Nanobody design against a SnoaL-like polyketide cyclase

Target sequence: MSGEENKALVRRYLDAISGKPKPTSILDQFLSDEILKRHIAETEFGFPNYEIIAEEMLADGDKVMVKVLIRGVHRGNFMGIPATGKQIEALGALIYTITNGKISDHWMLADSMTMMQQLGVIPVQEA

Starting nanobody sequence: EVQLVESGGGVVQPGGSLRLSCVASRIDFALLGMAWYRQTPGNQRDWLATIFVHGFANYADSVKGRFTVSRDNAKNTVYLQMNSLRPEDTALYYCRDMMHFYWGQGTLVTVSS

Structure prediction before any mutation:
Amino acid sequence: MSGEENKALVRRYLDAISGKPKPTSILDQFLSDEILKRHIAETEFGFPNYEIIAEEMLADGDKVMVKVLIRGVHRGNFMGIPATGKQIEALGALIYTITNGKISDHWMLADSMTMMQQLGVIPVQEA
Amino acid sequence: EVQLVESGGGVVQPGGSLRLSCVASRIDFALLGMAWYRQTPGNQRDWLATIFVHGFANYADSVKGRFTVSRDNAKNTVYLQMNSLRPEDTALYYCRDMMHFYWGQGTLVTVSS
């Protein structure tokens, strides 16, 4: 598939889940990556209907890299942290690998320090 | 694929100490927060401690002051130093990464006289 076709797939996927419930029936349409499905389900539990907004997208070969903005409200247990009711807003990056018209693998990082500071788990200023 | 392998569990008397290790592979370990959980039969896994990429650590009230989490990024390893162990600390102990949410197989800690 071309880089433009791969970017179009990733855009459709993110549009289908951003700010919305993320049931398996929707995820299976776009993902064969079982690890990513598990990540989404657990994050969705902690942050129902969390947004993942593509800010910039690049394609090369079977890979699509996306700069994302992640937003949500902490309403469920996440990583052992009971719901705080606080909002998160943090940048992240993903590289998706496309195989046979589905996302088959990923690499990701999120600004977890900013997120934990926003949740009140770690201090905002220096050590 | 990412793998997390816990070790260092065993049988210890009340008041004793153990140090658990969790070795991670095929993961950008230095860029990830890591956490420890424990589980008794028939119960959910309880969060114990998290160590963030910058070295800050947070603890559940039940273990604060007795357990210390640390990391060695050169060895892709997170540790849990458990002191002043009590019978209620008997459990299967798991590590977990904060990005991909993988679990290890667990290491058993038994505290009994």
């Amino acid at each position: 598939m071309s880089g433009e076709e791969n970017k179009a797939l990733v855009r459709r996927y993110l549009d289908a889940i951003s700010g919305k419930p993320k049931p398996t029936s929707i995820l299976d349409q776009f993902l064969s990556d079982e690890i990513l499905k598990r990540h989404i389900a657990e994050t969705e539990f902690g942050f129902p209907n969390y947004e993942i907004i593509a800010e910039e997208m690049l394609a090369d070969g079977d890979k699509v890299m996306v700069k994302v903005l992640i937003r949500g409200v902490h309403r469920g247990n996440f990583m052992g942290i009971p719901a705080t009711g606080k909002q998160i807003e943090a940048l992240g990056a993903l590289i998706y690998t496309i195989t046979n018209g589905k996302i088959s693998d990923h690499w990701m990082l999120a600004d977890s320090m900013t997120m934990m500071q926003q949740l009140g788990v770690i201090p905002v200023q220096e050590a | 694929e990412v793998q997390l392998v816990e070790s260092g569990g065993g049988v210890v008397q009340p008041g004793g100490s153990l140090r658990l290790s969790c070795v991670a592979s095929r993961i950008d370990f230095a860029l990830l927060g890591m956490a420890w959980y424990r589980q008794t039969p028939g119960n959910q896994r309880d969060w114990l401690a998290t160590i963030f990429v910058h070295g800050f650590a947070n603890y559940a009230d039940s273990v604060k002051g007795r357990f210390t989490v640390s990391r060695d990024n050169a060895k892709n390893t997170v540790y849990l130093q458990m002191n002043s162990l009590r019978p209620e600390d008997t459990a299967l102990y798991y590590c977990r990464d904060m990005m991909h949410f993988y679990w290890g197989q667990g290491t058993l800690v038994t505290v009994s006289s």

The target, possibly one domain of a larger protein, comes from an unclassified Chloroflexota bacterium. The site combines a helical face (I35, R38, H39, E42), a strand (D105 to A110), a methionine-rich helix (S112 to M116) and loops around M79 and I122. Initially, the binder's CDR3 lies across the helical face and strand, CDR1 touches the strand, and CDR2 meets the methionine-rich helix and I122 loop.

All structures and effects here come from comparing computed models, and none is measured. Numbering is sequential along each chain and follows no antibody scheme. Each step changes the binder's parent sequence, the best design up to that point.

Step 1. Making R96→E and M99→K in CDR3 is predicted to disfavor binding. In the parent, R96 forms a salt bridge with target E42, and M99 lies against target M108, L109 and A110. The variant cannot be placed reliably. Glutamate would face a like charge and lysine would bring charge to a nonpolar patch, so either could be responsible. Neither is kept.

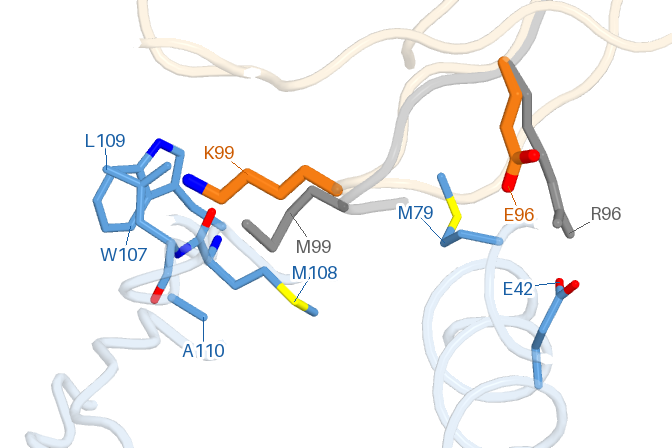
R96→E and M99→K laid onto the parent's pose near target E42 and M108 to A110, with old side chains gray, new ones orange and target residues blue. These views use one predicted model apiece and draw its polar contacts as dashes; the text follows the consensus of the predictions, so the two can differ.

Step 2. The predicted effect of G33→V in CDR1 and H100→N in CDR3 is stronger binding. V33 brushes target M79 and S112, where glycine made no steady contact. H100 leaned on target H106 and M108; N100 touches W107 and M108 and hydrogen bonds to the M108 backbone, a suitable partner for a small amide. The pose shifts, and binder N58 and Y102 gain hydrogen bonds to target G80 and D105, while some other contacts go. The pair shares the credit and enters the parent sequence.

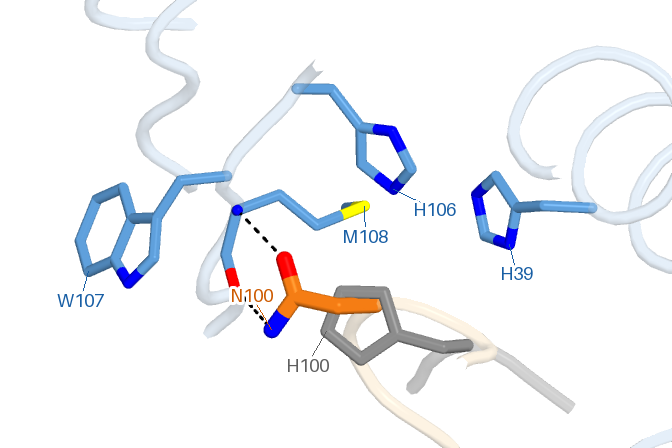
H100→N beside target H39, H106, W107 and M108.

Step 3. After H54→R in CDR2, predicted binding deteriorates. H54 rests on target M113, and with arginine the model finds no dependable pose. A long, charged side chain probably suits this greasy surface poorly. H54 stays.

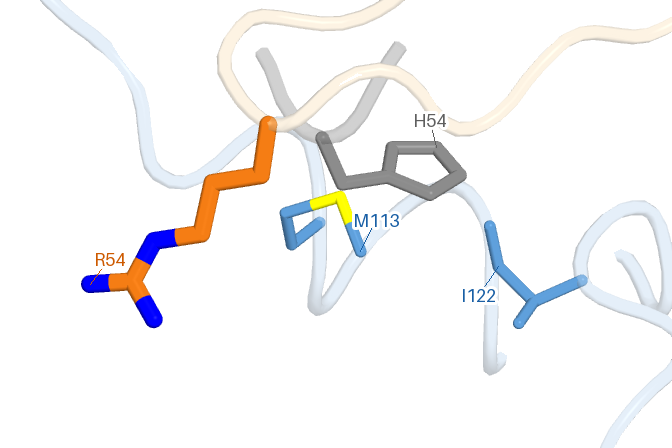
H54→R near target M113 and I122.

Step 4. With L31→F in place in CDR1, modelled binding stays level. The ring covers target L109 as leucine did, while binder N100 and Y102 lose some contact with the strand. Either hydrophobic side chain appears to serve, and the parent is unchanged.

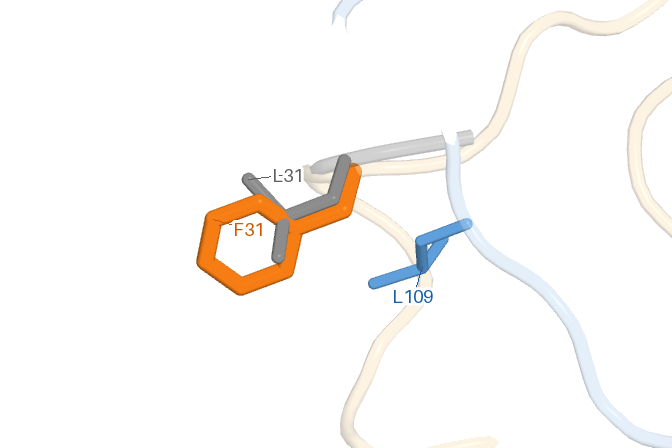
L31→F next to target L109.

Step 5. Combining L31→V in CDR1 with F52→L in CDR2 strongly disfavors binding in the prediction. The parent's L31 and F52 meet target L109 and M116 respectively, and the variant has no trustworthy pose. Both replacements are smaller and may fall short of their partners, though their effects cannot be separated. Both are dropped.

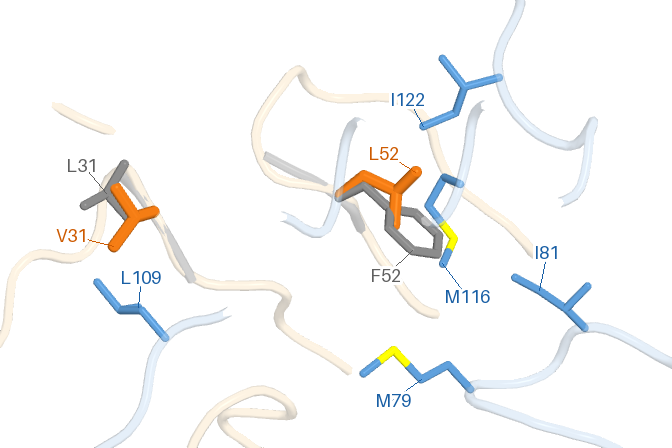
L31→V and F52→L laid onto the parent's pose, with target M79, I81, L109, M116 and I122.

Step 6. The expected effect of V53→M and N58→K, both in CDR2, is weaker binding. V53 only grazes target S112, and N58 hydrogen bonds to the backbone of target G80. The variant's position is uncertain. Methionine might crowd the helix, or lysine might fit poorly against the uncharged loop. The parent stands.

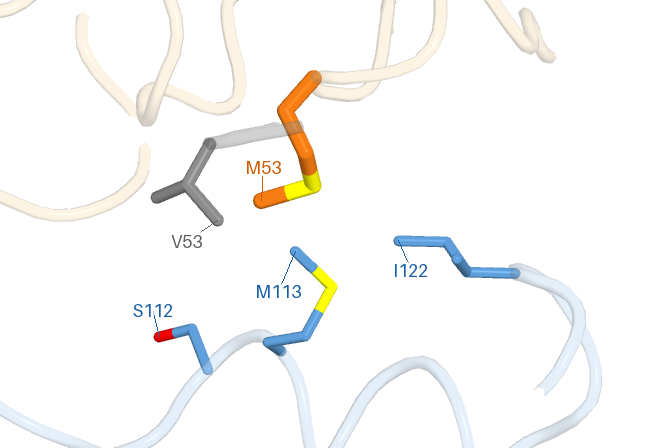
V53→M near target S112, M113 and I122.

Step 7. After L31→Y in CDR1 and T50→S in CDR2, computed binding remains comparable. Tyrosine keeps the contact with target L109, and serine keeps the hydrogen bond to the backbone of target M79, as one hydroxyl replacing another might. Neither is adopted here.

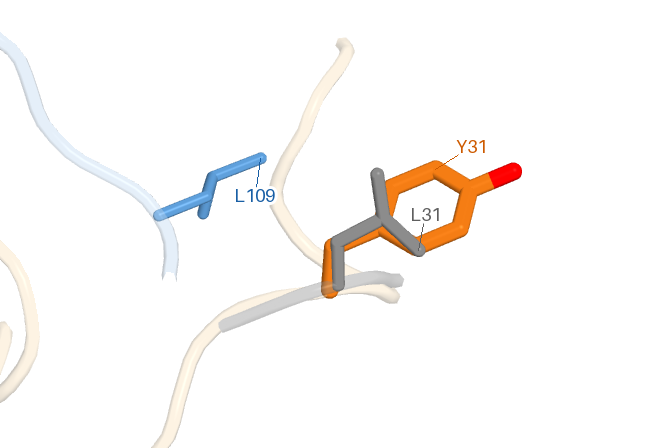
L31→Y against target L109.

Step 8. With L31→Y in CDR1 and M99→W and Y102→W in CDR3, predicted binding rises. Y31 again meets target L109. W99 keeps methionine's contacts with target L109 and A110 and extends to M79, M108 and S112. W102 makes no steady contact, giving up tyrosine's hydrogen bonds to target D105 and H106, and binder N100 loses some hold on the strand. A broad indole filling the space between strand and loop is a plausible explanation, but it is not tested alone. All three changes carry forward.

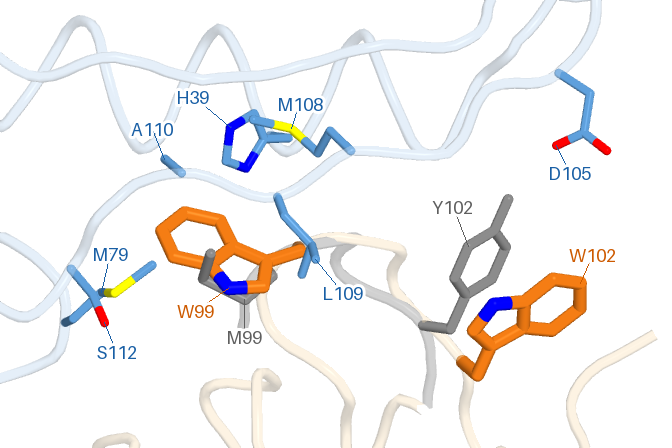
M99→W and Y102→W among target H39, M79, D105, M108 to A110 and S112.

Step 9. Introducing R96→K and F101→L into CDR3 is predicted to disfavor binding. Lysine retains the salt bridge with target E42, and leucine retains the contacts with target I35 and R38 while adding H39. These contacts do not explain the decline. Both changes are discarded.

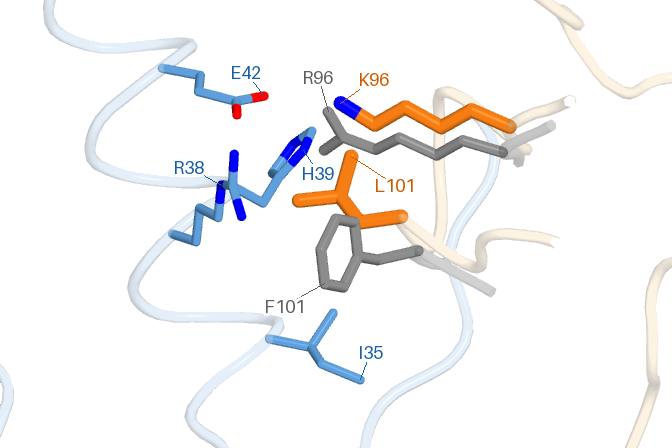
R96→K and F101→L facing target I35, R38, H39 and E42.

Step 10. The predicted effect of L32→G in CDR1 and N100→H in CDR3 is that binding weakens. Glycine loses a faint contact with target L109. Histidine sits against target H106 and W107 but lacks asparagine's hydrogen bond to the M108 backbone, and binder H54 leaves target M113. The missing bond may matter, as may a floppier CDR1. The parent is retained.

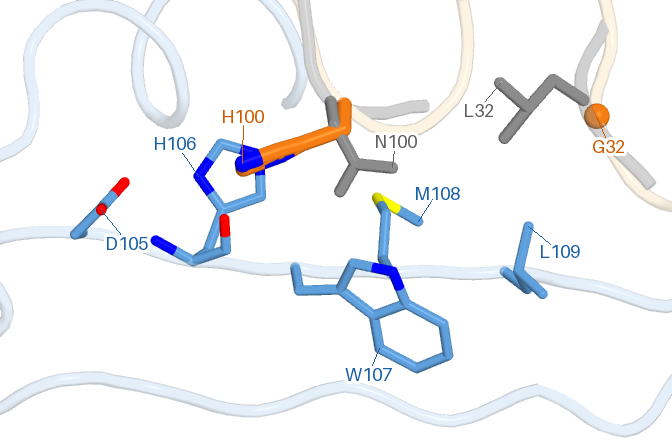
L32→G and N100→H along the target strand from D105 to L109.

Step 11. After F101→G in CDR3, modelled binding improves. The ring lay against target I35 and R38, whereas glycine scarcely reaches I35. Elsewhere, binder V33 settles onto target M79 and N100 regains a backbone hydrogen bond to target H106. Removing bulk, or adding backbone freedom, may let the loop seat better. G101 joins the parent sequence.

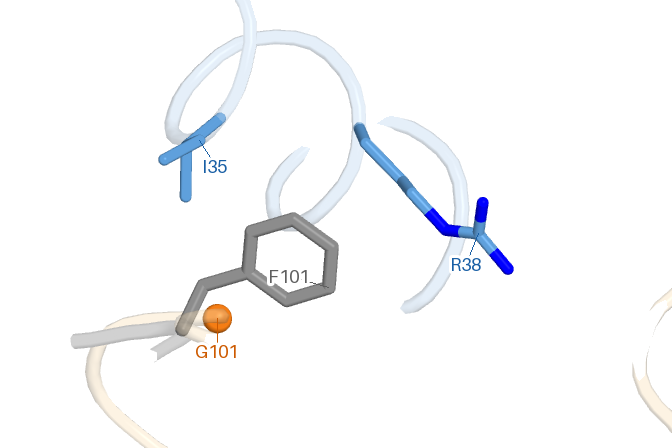
F101→G beside target I35 and R38.

Step 12. With V33→R, F56→M and N100→A in place, one in each CDR, predicted binding falls sharply. In the parent, V33 touches target M79, F56 covers target V121 and I122, and N100 hydrogen bonds to the strand. No reliable pose emerges. A charge beside methionine, a lost ring and a lost amide could each contribute. None is kept.

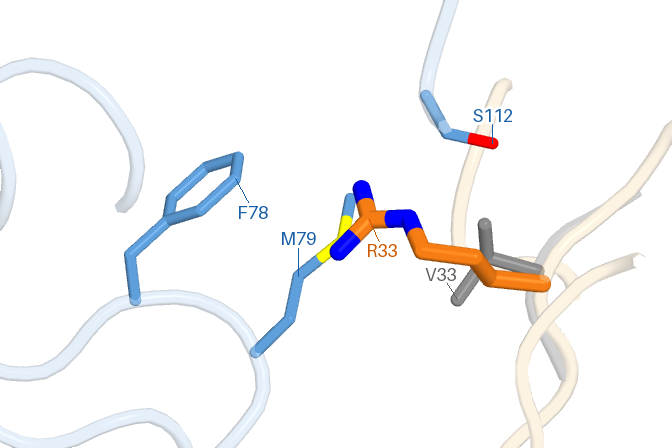
V33→R laid onto the parent's pose near target F78, M79 and S112.

Step 13. Pairing H54→W with N58→V in CDR2 favors binding in the model. Histidine touched only target M113, while tryptophan spreads across S112, M113, M116 and I122. V58 trades the hydrogen bond to target G80 for nonpolar contact with G80 and I81. A few contacts lapse, including the bond from binder N100 to target H106. Both changes plausibly match the hydrophobic surface better, and they enter the parent together.

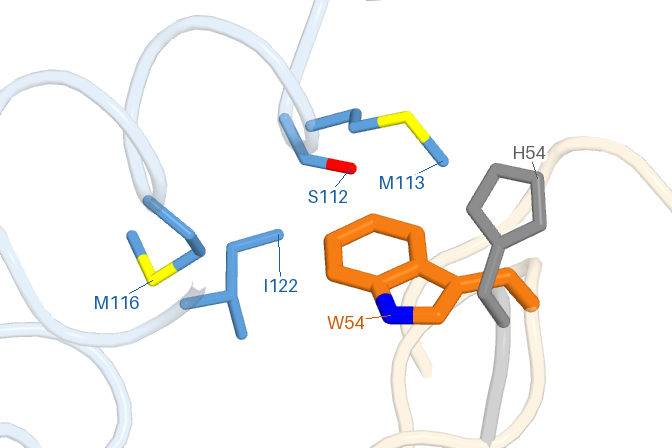
H54→W against target S112, M113, M116 and I122.

Step 14. The expected effect of V33→Y in CDR1 and N100→V in CDR3 is weaker binding. Y33 still meets target M79, but V100 leaves target W107 and the M108 backbone for I35 and R38. The pose shifts, and despite some new contacts, binder D28, Y31 and W54 lose target W107, L109 and M116 respectively. Valine's side chain cannot hydrogen bond, and tyrosine's bulk may also displace the binder. The parent stays.

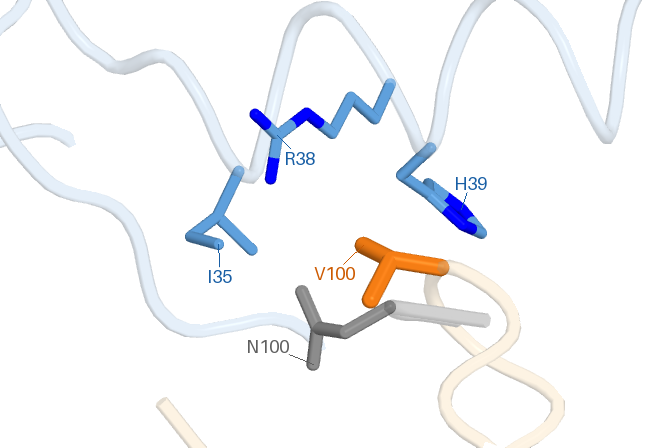
N100→V near target I35, R38 and H39, with the parent laid onto the new pose.

Step 15. After D28→E in CDR1, predicted binding remains comparable. Either carboxylate hydrogen bonds to target W107, so the extra length seems tolerated. Binder W99 picks up target S112 with no clear benefit, and D28 is retained.

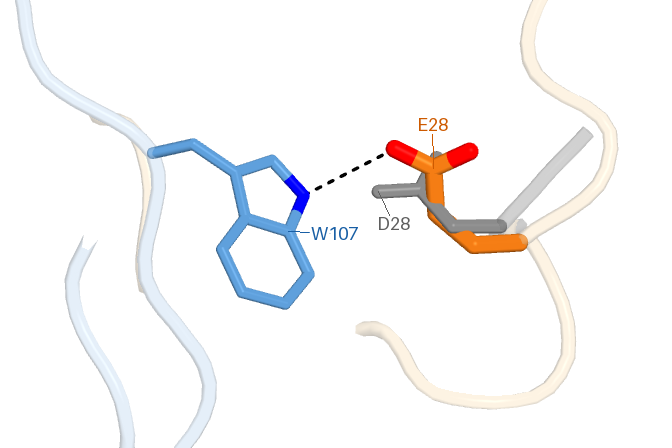
D28→E beside target W107.

Step 16. With R26→P in CDR1 and F56→V in CDR2, computed binding falls steeply. Proline loses a marginal contact with target W107. F56 covered target V121 and I122, but valine only just reaches I122, and binder F52 loses target S112. The missing ring is a plausible cause, though proline could also distort CDR1. Both are dropped.

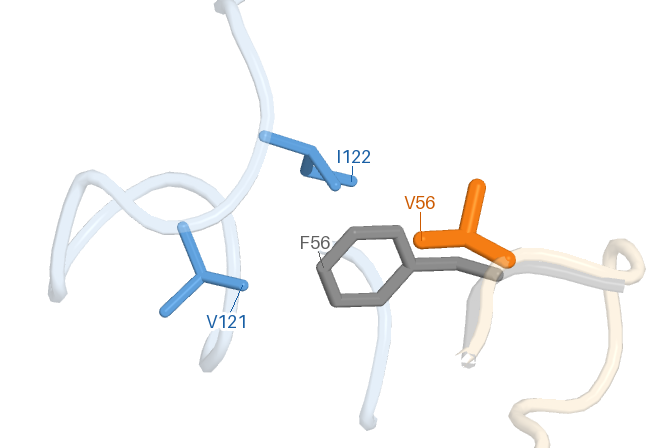
F56→V near target V121 and I122.

Step 17. Making W54→A in CDR2 with M98→V and G101→F in CDR3 is predicted to disfavor binding strongly. Alanine loses all of tryptophan's contacts with target S112, M113, M116 and I122. V98 still touches target M79, and F101 returns to target I35 and R38, reversing the change of step 11. Binder T50 and V58 also lose contact around the M79 loop. The uncovered hydrophobic patch probably adds to the cost. The parent is unchanged.

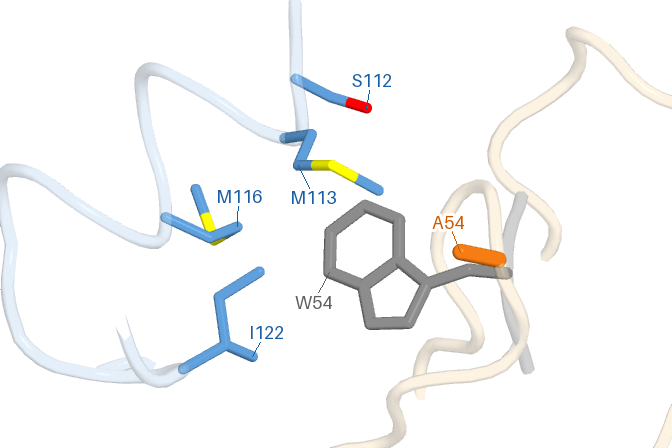
W54→A opposite target S112, M113, M116 and I122.

The best design is the one from step 13, carrying L31→Y, G33→V, H54→W, N58→V, M99→W, H100→N, F101→G and Y102→W. Its interface is confidently modelled, and its predicted binding is far better than the start's.

Final nanobody sequence: EVQLVESGGGVVQPGGSLRLSCVASRIDFAYLVMAWYRQTPGNQRDWLATIFVWGFAVYADSVKGRFTVSRDNAKNTVYLQMNSLRPEDTALYYCRDMWNGWWGQGTLVTVSS

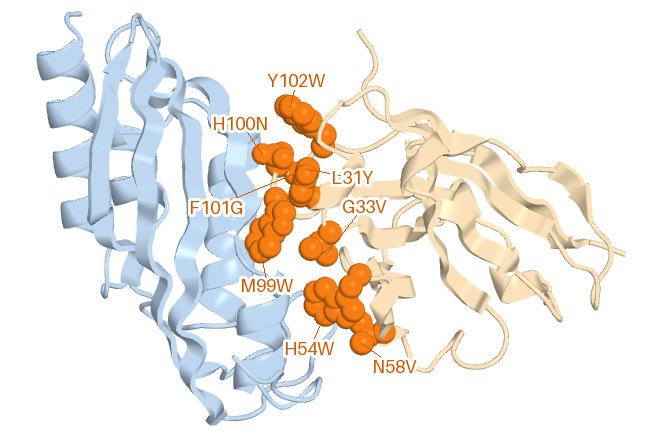
The whole final complex, with the target pale blue, the binder pale orange and side chains that differ from the start as orange spheres.

The predictions favor broad hydrophobic coverage of this target. Aromatic rings at binder positions 52, 54 and 56 cover target M113, M116, V121 and I122. Binder V33, T50, M98 and V58 gather around the target's M79 loop, and W99 spans from that loop to the strand. Binder position 31 accepts leucine, phenylalanine or tyrosine against target L109.

The favored polar partners are arginine at binder 96 for target E42, although it also lies near the like-charged R38, asparagine at 100 for the target M108 backbone, and either acid at 28 for target W107. A hydroxyl at 50 bonds to the target M79 backbone. At 101, glycine does better than phenylalanine despite touching less.

The predictions argue against arginine at binder 54. They also disfavor variants that put positive charge at 33, 58 or 99, reverse the charge at 96, shrink the CDR2 rings or replace N100. Those changes all come in combinations, so the case against each one is less certain.